# Fitting a helical minibinder to a Meloidogyne incognita SRR1-like domain

This site on the SRR1-like domain-containing protein of Meloidogyne incognita poses a mixed chemical problem: a binder must cover leucines and aromatic rings on the target's helices while accommodating the polar and charged groups around them. All structures and outcomes here are computed predictions, with no affinity measurements behind them.

Target sequence: MAARRFGLHLVFSKLEEALNSHNLPIIRVFGIGPISTSQDSLWQLALLLYIKEYFGVEIVTSQDPLTSEIEEEFLRSCGIQVLPPDDLLSTPPTFPNDFTLLYMIHCTQDMYENILSTYSSKENVCLQRIILIGNDPVQLSSATNNFNLQCPNIMSFTALSTIIPLPYFEPKENSFHGTSICFIEENDEN

Starting 92-residue binder: MREEAFEKLEEKLEELKAEILEDFDEDGDDARKIYKKARKYFKENGLSIADLIFVFAAVADDDDDDDDDDSSRRRELAKELVRLLQRDISRE

Predicted starting complex, target first:
Amino acid sequence: MAARRFGLHLVFSKLEEALNSHNLPIIRVFGIGPISTSQDSLWQLALLLYIKEYFGVEIVTSQDPLTSEIEEEFLRSCGIQVLPPDDLLSTPPTFPNDFTLLYMIHCTQDMYENILSTYSSKENVCLQRIILIGNDPVQLSSATNNFNLQCPNIMSFTALSTIIPLPYFEPKENSFHGTSICFIEENDEN
Amino acid sequence: MREEAFEKLEEKLEELKAEILEDFDEDGDDARKIYKKARKYFKENGLSIADLIFVFAAVADDDDDDDDDDSSRRRELAKELVRLLQRDISRE
Repeated sequence: MAARRFGLHLVFSKLEEALNSHNLPIIRVFGIGPISTSQDSLWQLALLLYIKEYFGVEIVTSQDPLTSEIEEEFLRSCGIQVLPPDDLLSTPPTFPNDFTLLYMIHCTQDMYENILSTYSSKENVCLQRIILIGNDPVQLSSATNNFNLQCPNIMSFTALSTIIPLPYFEPKENSFHGTSICFIEENDEN
Repeated sequence: MREEAFEKLEEKLEELKAEILEDFDEDGDDARKIYKKARKYFKENGLSIADLIFVFAAVADDDDDDDDDDSSRRRELAKELVRLLQRDISRE
């Protein structure tokens, strides 16, 4: 339990730093996995729900092709909206300074690129209001040939981002291996 | 202060985890009996669903001796407790 206390405190502290007093009305979850059978998925759900509680997040959506109908009903009972796994464009409306947390632990490179691309093309410069909890982009780039040609949106977001390894929140480090918090720091003047 | 509330919560979660393991390992209670006691403790102490999920996950990863050979039974308990929670809160 001591690791839980320190890990959660650090996670909350880093997310507060990323938010810089702005609101977090939305979490979009991708790839949570089979909660009923995977310990990693269960740990990831626990952290998700703690973040939801701490920041008072009104809208939490989840989409994953591996989640069963029974698991989807459980997520709904936790206050999470379940979306079709291939619906990348349905984004809840936000005010211009509101943040969206992309909670994408152990997702594929293509999923990161596809989701980030939806924020790069919006008129209100949405990337500056994105916090990504997901695979460390430095690790991703070193594992893939021609990464900058295949993943231009990951590269663009990463180049602007502060990248912080996710603090340990569980007794063992398996469920969050290679996971980081990525966000673009707000400039003082702008 | 927020820090004091956090420490109090940690003590409650440690107590719940320890009671689950005692009931399972020493008393031989089944998952339904353990779940009912955990849910009563949850209600009496104002714990959140996240707290309950965390404790159930932690049952599988108890690291007192951290011997992977013993963890199989505890992982199955954790899964069954989650299934019971799923059924219970879906009815609400």

Initially, binder helix 3 lies across target L42, W43 and Y50, helix 4 meets target F74, and helix 1 rests against the target's N-terminal segment. Each mutant is made from, and compared with, the best design so far.

## 1. I53Y

Within the binder, I53Y greatly decreases predicted affinity. On helix 3, I53 sits among target L42, L45, A46 and F74. Tyrosine keeps these neighbors and adds L49, but other binder residues lose contact with target R4 and R5. A large ring with a polar hydroxyl probably fits this nonpolar patch poorly.

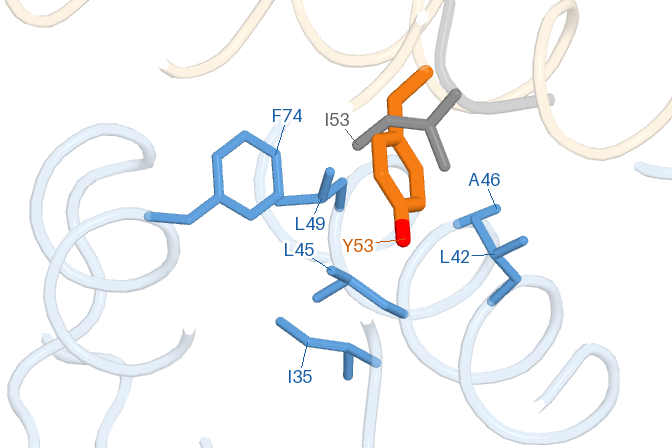
I53Y among target L42, L45, A46, L49 and F74, with the old side chain gray, the new one orange and target residues blue. The close-ups each come from a single predicted structure, whose polar contacts are dashed; the text follows the consensus of the predictions, so the two can differ.

## 2. D66E+D68Q

After D66E+D68Q, modelled affinity is about the same. Neither loop position 66 nor helix 4 position 68 maintains contact with the target before or after, which may explain why changes in length and charge matter little.

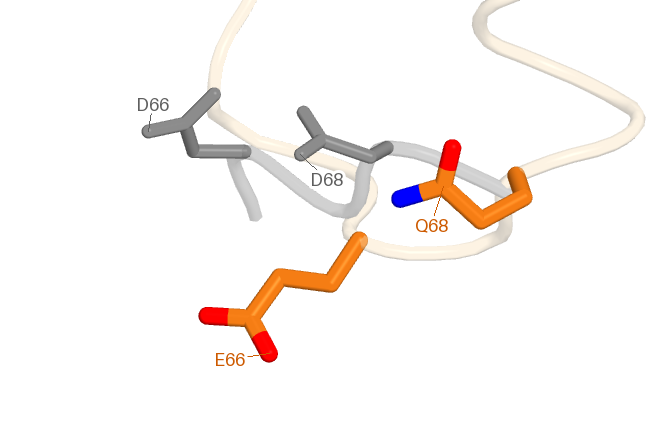
D66E+D68Q, with the old binder laid onto the new pose and no target residue near enough to draw.

## 3. A57Q+I89L

A57Q+I89L brings predicted binding down. On helix 3, glutamine keeps alanine's contacts with target L42 and W43, but the hydrogen bond from the binder backbone to target Q39 gives way to one with Q39's backbone. On helix 4, L89 retains target F74 and loses S77. The pose shifts, separating binder I53 from target F74. Crowding at position 57 is plausible, although either mutation could be responsible.

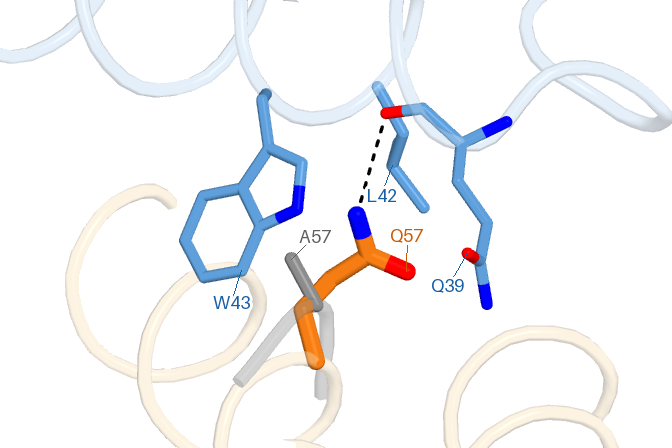
A57Q beside target Q39, L42 and W43.

## 4. I53V

For I53V, the predicted effect on binding is neutral. Valine keeps target L42, L45 and A46 and exchanges F74 for L49. A smaller branched aliphatic side chain apparently serves this patch about as well.

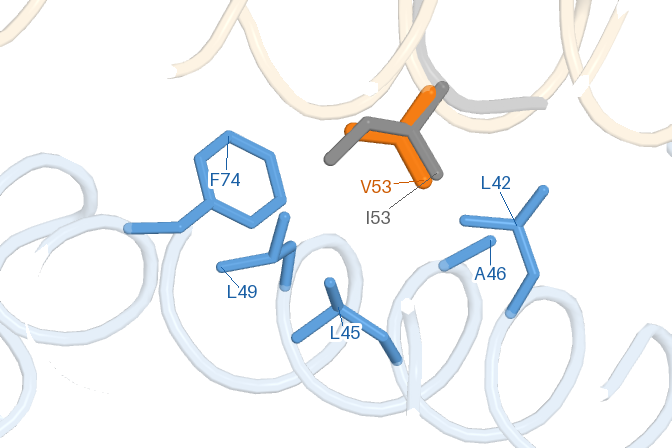
I53V among target L42, L45, A46, L49 and F74.

## 5. K17R

If K17R were made, binding would be expected to stay much the same. Both side chains reach from helix 1 to target M1, so the exchange preserves charge and contact. The starting design remains the best design so far.

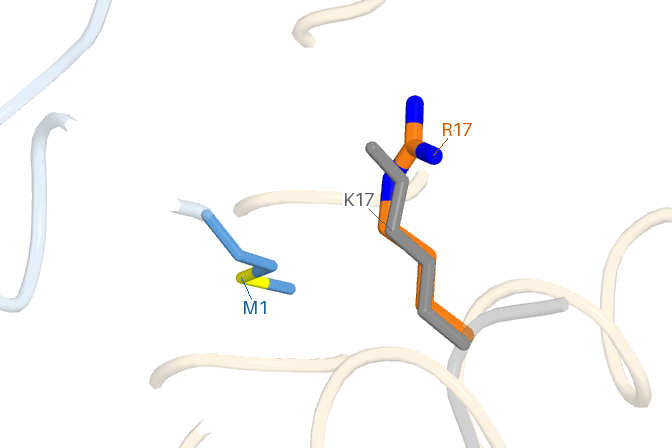
K17R beside target M1.

## 6. Q86M

With Q86M, recognition of the target is predicted to improve. Glutamine on helix 4 contacts only target F74, whereas methionine also reaches I35, S36, I70 and E71. Its flexible, nonpolar chain probably suits the isoleucines and aromatic ring better than an amide does, outweighing binder I89's lost contact with target S77. Q86M is carried forward.

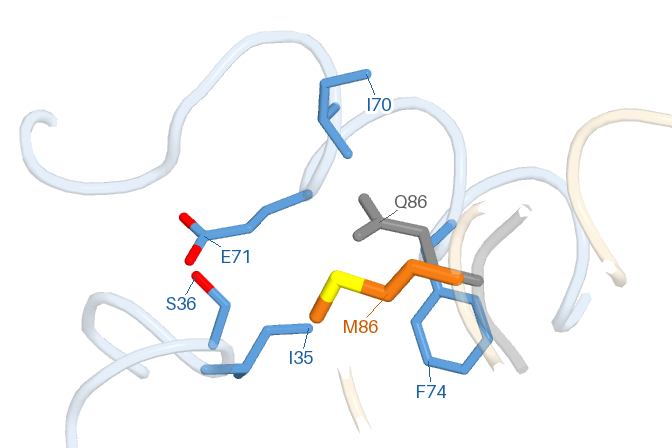
Q86M among target I35, S36, I70, E71 and F74.

## 7. I53F+V82S

The I53F+V82S change sharply decreases predicted affinity. F53 trades target A46 for L49, while S82 on helix 4 puts a hydroxyl in place of valine's hydrocarbon beside target L42. Binder M86 loses target I70 and E71, and binder L85 loses F74, despite new hydrogen bonds from helix 4 to the target backbone. Aromatic bulk at 53 may again be at fault, but the serine could also contribute.

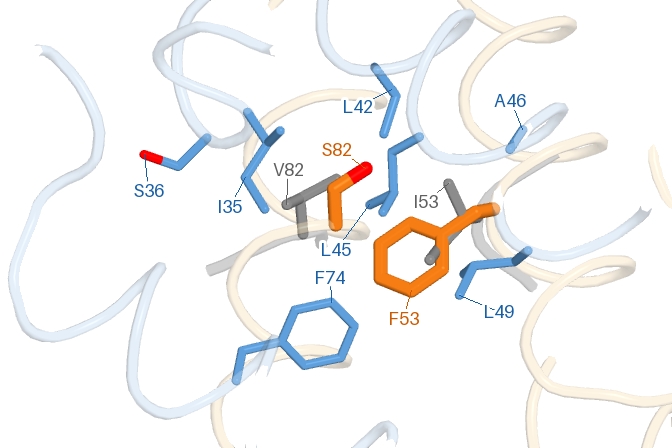
I53F+V82S near target L42, L45, A46, L49 and F74.

## 8. D51Y+D64H

After D51Y+D64H, computed affinity is far lower. Beforehand, D51 on helix 3 forms a salt bridge with target R4 and a hydrogen bond with Y50, while binder loop residue D64 only grazes target K172. The mutant cannot be placed reliably on the target, so its contacts offer no explanation. Tyrosine may be too large at 51, but the two effects cannot be separated.

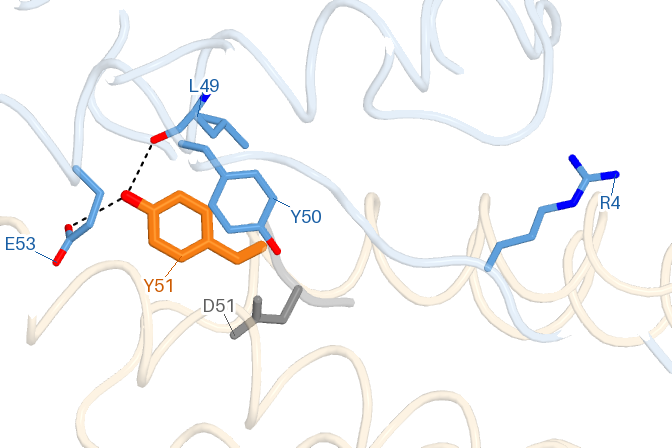
D51Y near target R4, L49, Y50 and E53.

## 9. A60G+K79R

A60G+K79R moves predicted binding up. Before and after, position 60 on helix 3 just brushes target Q39, and position 79 on helix 4 skims target S36 and T37, so local contacts do not explain the gain. Elsewhere, binder D51 and A58 settle against target Y50 and W43, respectively, suggesting a better seating of helix 3. Both mutations are carried forward.

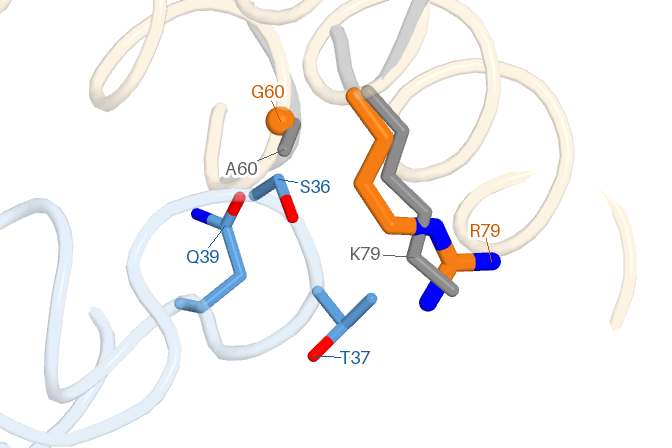
A60G+K79R near target S36, T37 and Q39.

## 10. D61P+R75K+L85M

For D61P+R75K+L85M, the binding prediction is neutral. On helix 3, proline gives up aspartate's hydrogen bond to target W43 and contact with K172, but bonds to Q39 through its backbone. On helix 4, K75 loses target Q39 and M85 retains F74. New contacts, including a backbone hydrogen bond between binder D63 and target P171, may offset the losses. The mutations are not kept.

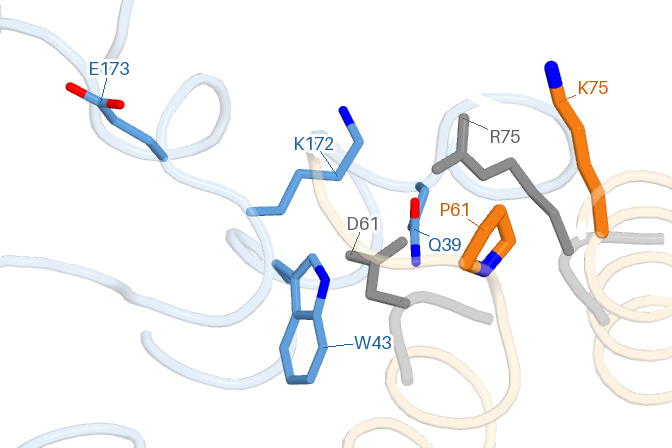
D61P+R75K near target Q39, W43, K172 and E173.

## 11. E14N+A50H+M86F

If E14N+A50H+M86F were made, predicted binding would be severely compromised. N14 on helix 1, replacing a marginal contact with target M1, hydrogen-bonds to R5. H50 on helix 3 keeps target L49 and Y50 and adds a hydrogen bond to E53, while binder S48 loses its own bond to E53. F86 retains target I35, S36 and F74 but loses E71. Rigid rings at 50 or 86 may fit poorly, though no single cause is isolated.

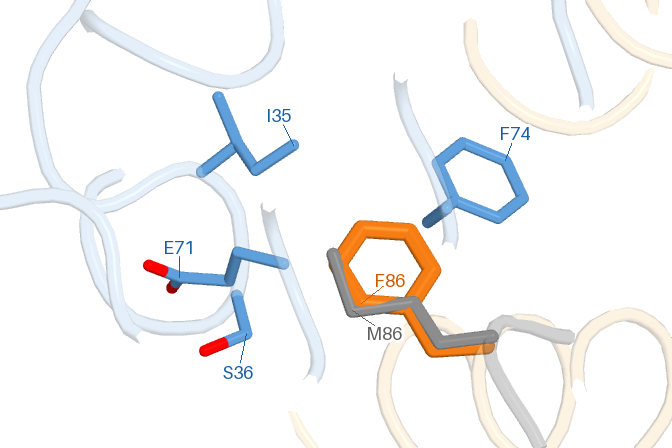
M86F among target I35, S36, E71 and F74.

## 12. S90I

With S90I, recognition is expected to continue essentially unaltered. Serine on helix 4 lies at the fringe of target E73, F74 and S77, and isoleucine rests more firmly on E73 and F74. Extra hydrocarbon at this edge seems to add little, and S90 is retained.

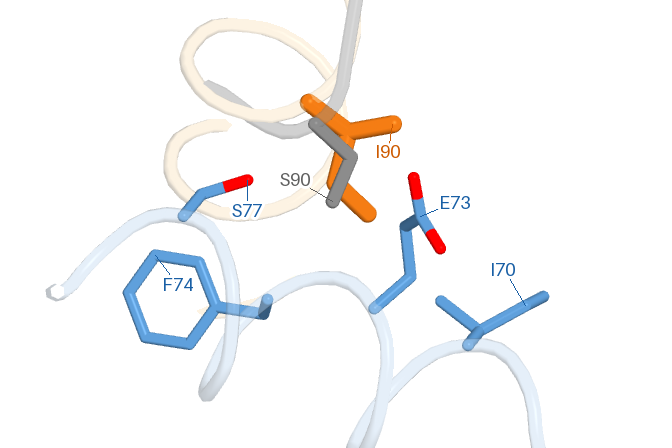
S90I near target I70, E73, F74 and S77.

## 13. E3D+M86S+I89M

Within the binder, E3D+M86S+I89M greatly decreases modelled affinity. S86 keeps only target F74, giving up I35, S36 and E71. M89 moves from target F74 to S77 and C78, and D3 on helix 1 loses a faint contact with target H9. Losing methionine's reach at 86 is a likely contributor, given the effect of Q86M alone.

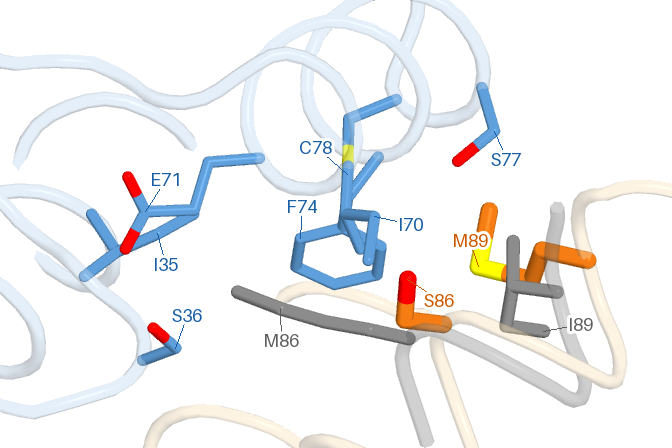
M86S+I89M near target I35, S36, E71, F74, S77 and C78.

## 14. R79P+L85V

After R79P+L85V, predicted affinity is lower. P79 remains loosely near target S36 but no longer T37, and the shorter V85 scarcely reaches target F74. Proline, lacking a backbone NH, may disturb helix 4, and thinner coverage of F74 may also be costly.

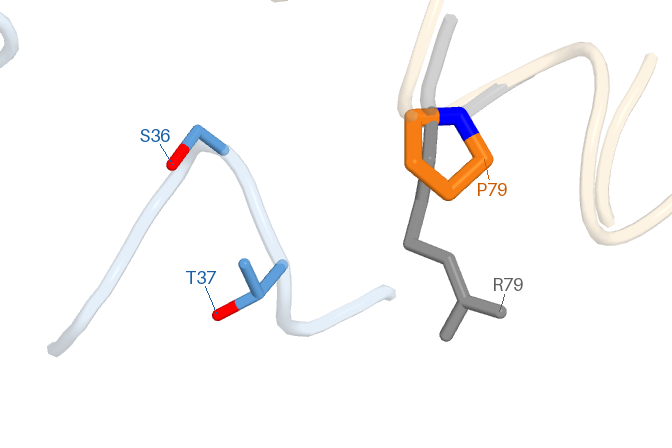
R79P beside target S36 and T37.

## 15. F42M+D51S+I89V

F42M+D51S+I89V takes predicted binding up. Position 42 on helix 2 has no lasting target contact in either form. S51 preserves the hydrogen bond to target Y50 without a charge, and the smaller V89 still meets target F74. Binder L9, E14 and F54 gain contacts with target Y50, F6 and L8, respectively. Smaller side chains may let helices 1 and 3 sit closer, but the credit belongs to the set, which is kept.

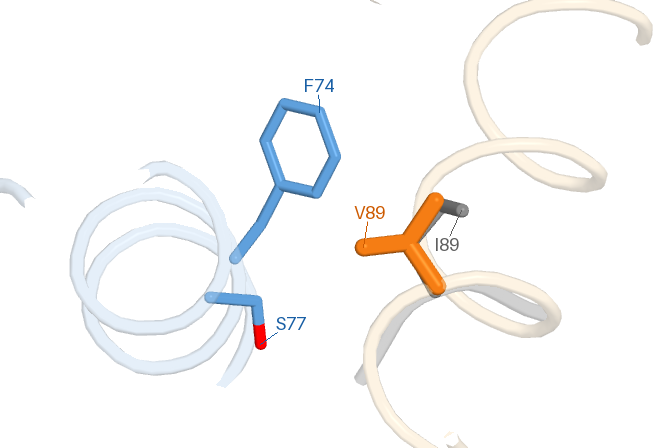
I89V beside target F74 and S77.

## What this target wants from a binder

The best design overall carries F42M+D51S+A60G+K79R+Q86M+I89V and is predicted to bind far better than the start, with a confidently modelled interface.

Final sequence: MREEAFEKLEEKLEELKAEILEDFDEDGDDARKIYKKARKYMKENGLSIASLIFVFAAVGDDDDDDDDDDSSRRRELARELVRLLMRDVSRE

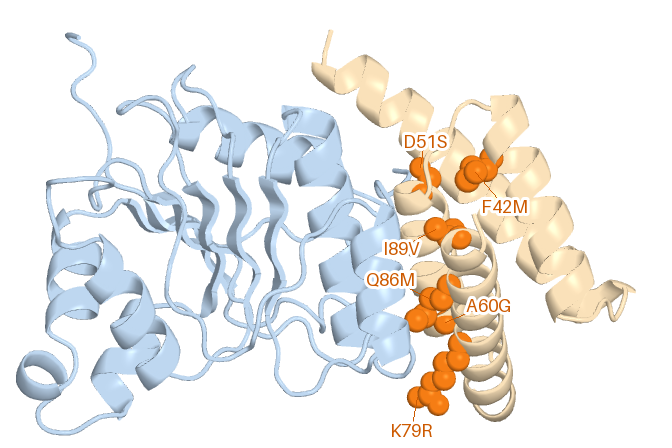
The final complex, with the target pale blue, the binder pale orange and side chains that differ from the start as orange spheres.

The predictions favor a nonpolar core on binder helix 3, with isoleucine or valine at 53 against target L42, L45 and A46. The best design keeps alanines at 50 and 57 and the never-varied F54 among target W43, Y50 and F169. At 51, a small hydrogen-bonding partner for target Y50 appears sufficient without a negative charge.

On helix 4, they favor methionine at 86, the only gain traced to a single mutation, with V82 covering target L42, and L85 and V89 covering target F74. Binder positions 17, 66, 68 and 90 tolerate the changes tried.

The predictions argue against aromatic rings at 53. Less certainly, because the evidence comes from combined mutations, they also disfavor bulk at 50, 51 or 57, proline at 79, serine at 82, valine at 85, and serine or phenylalanine at 86.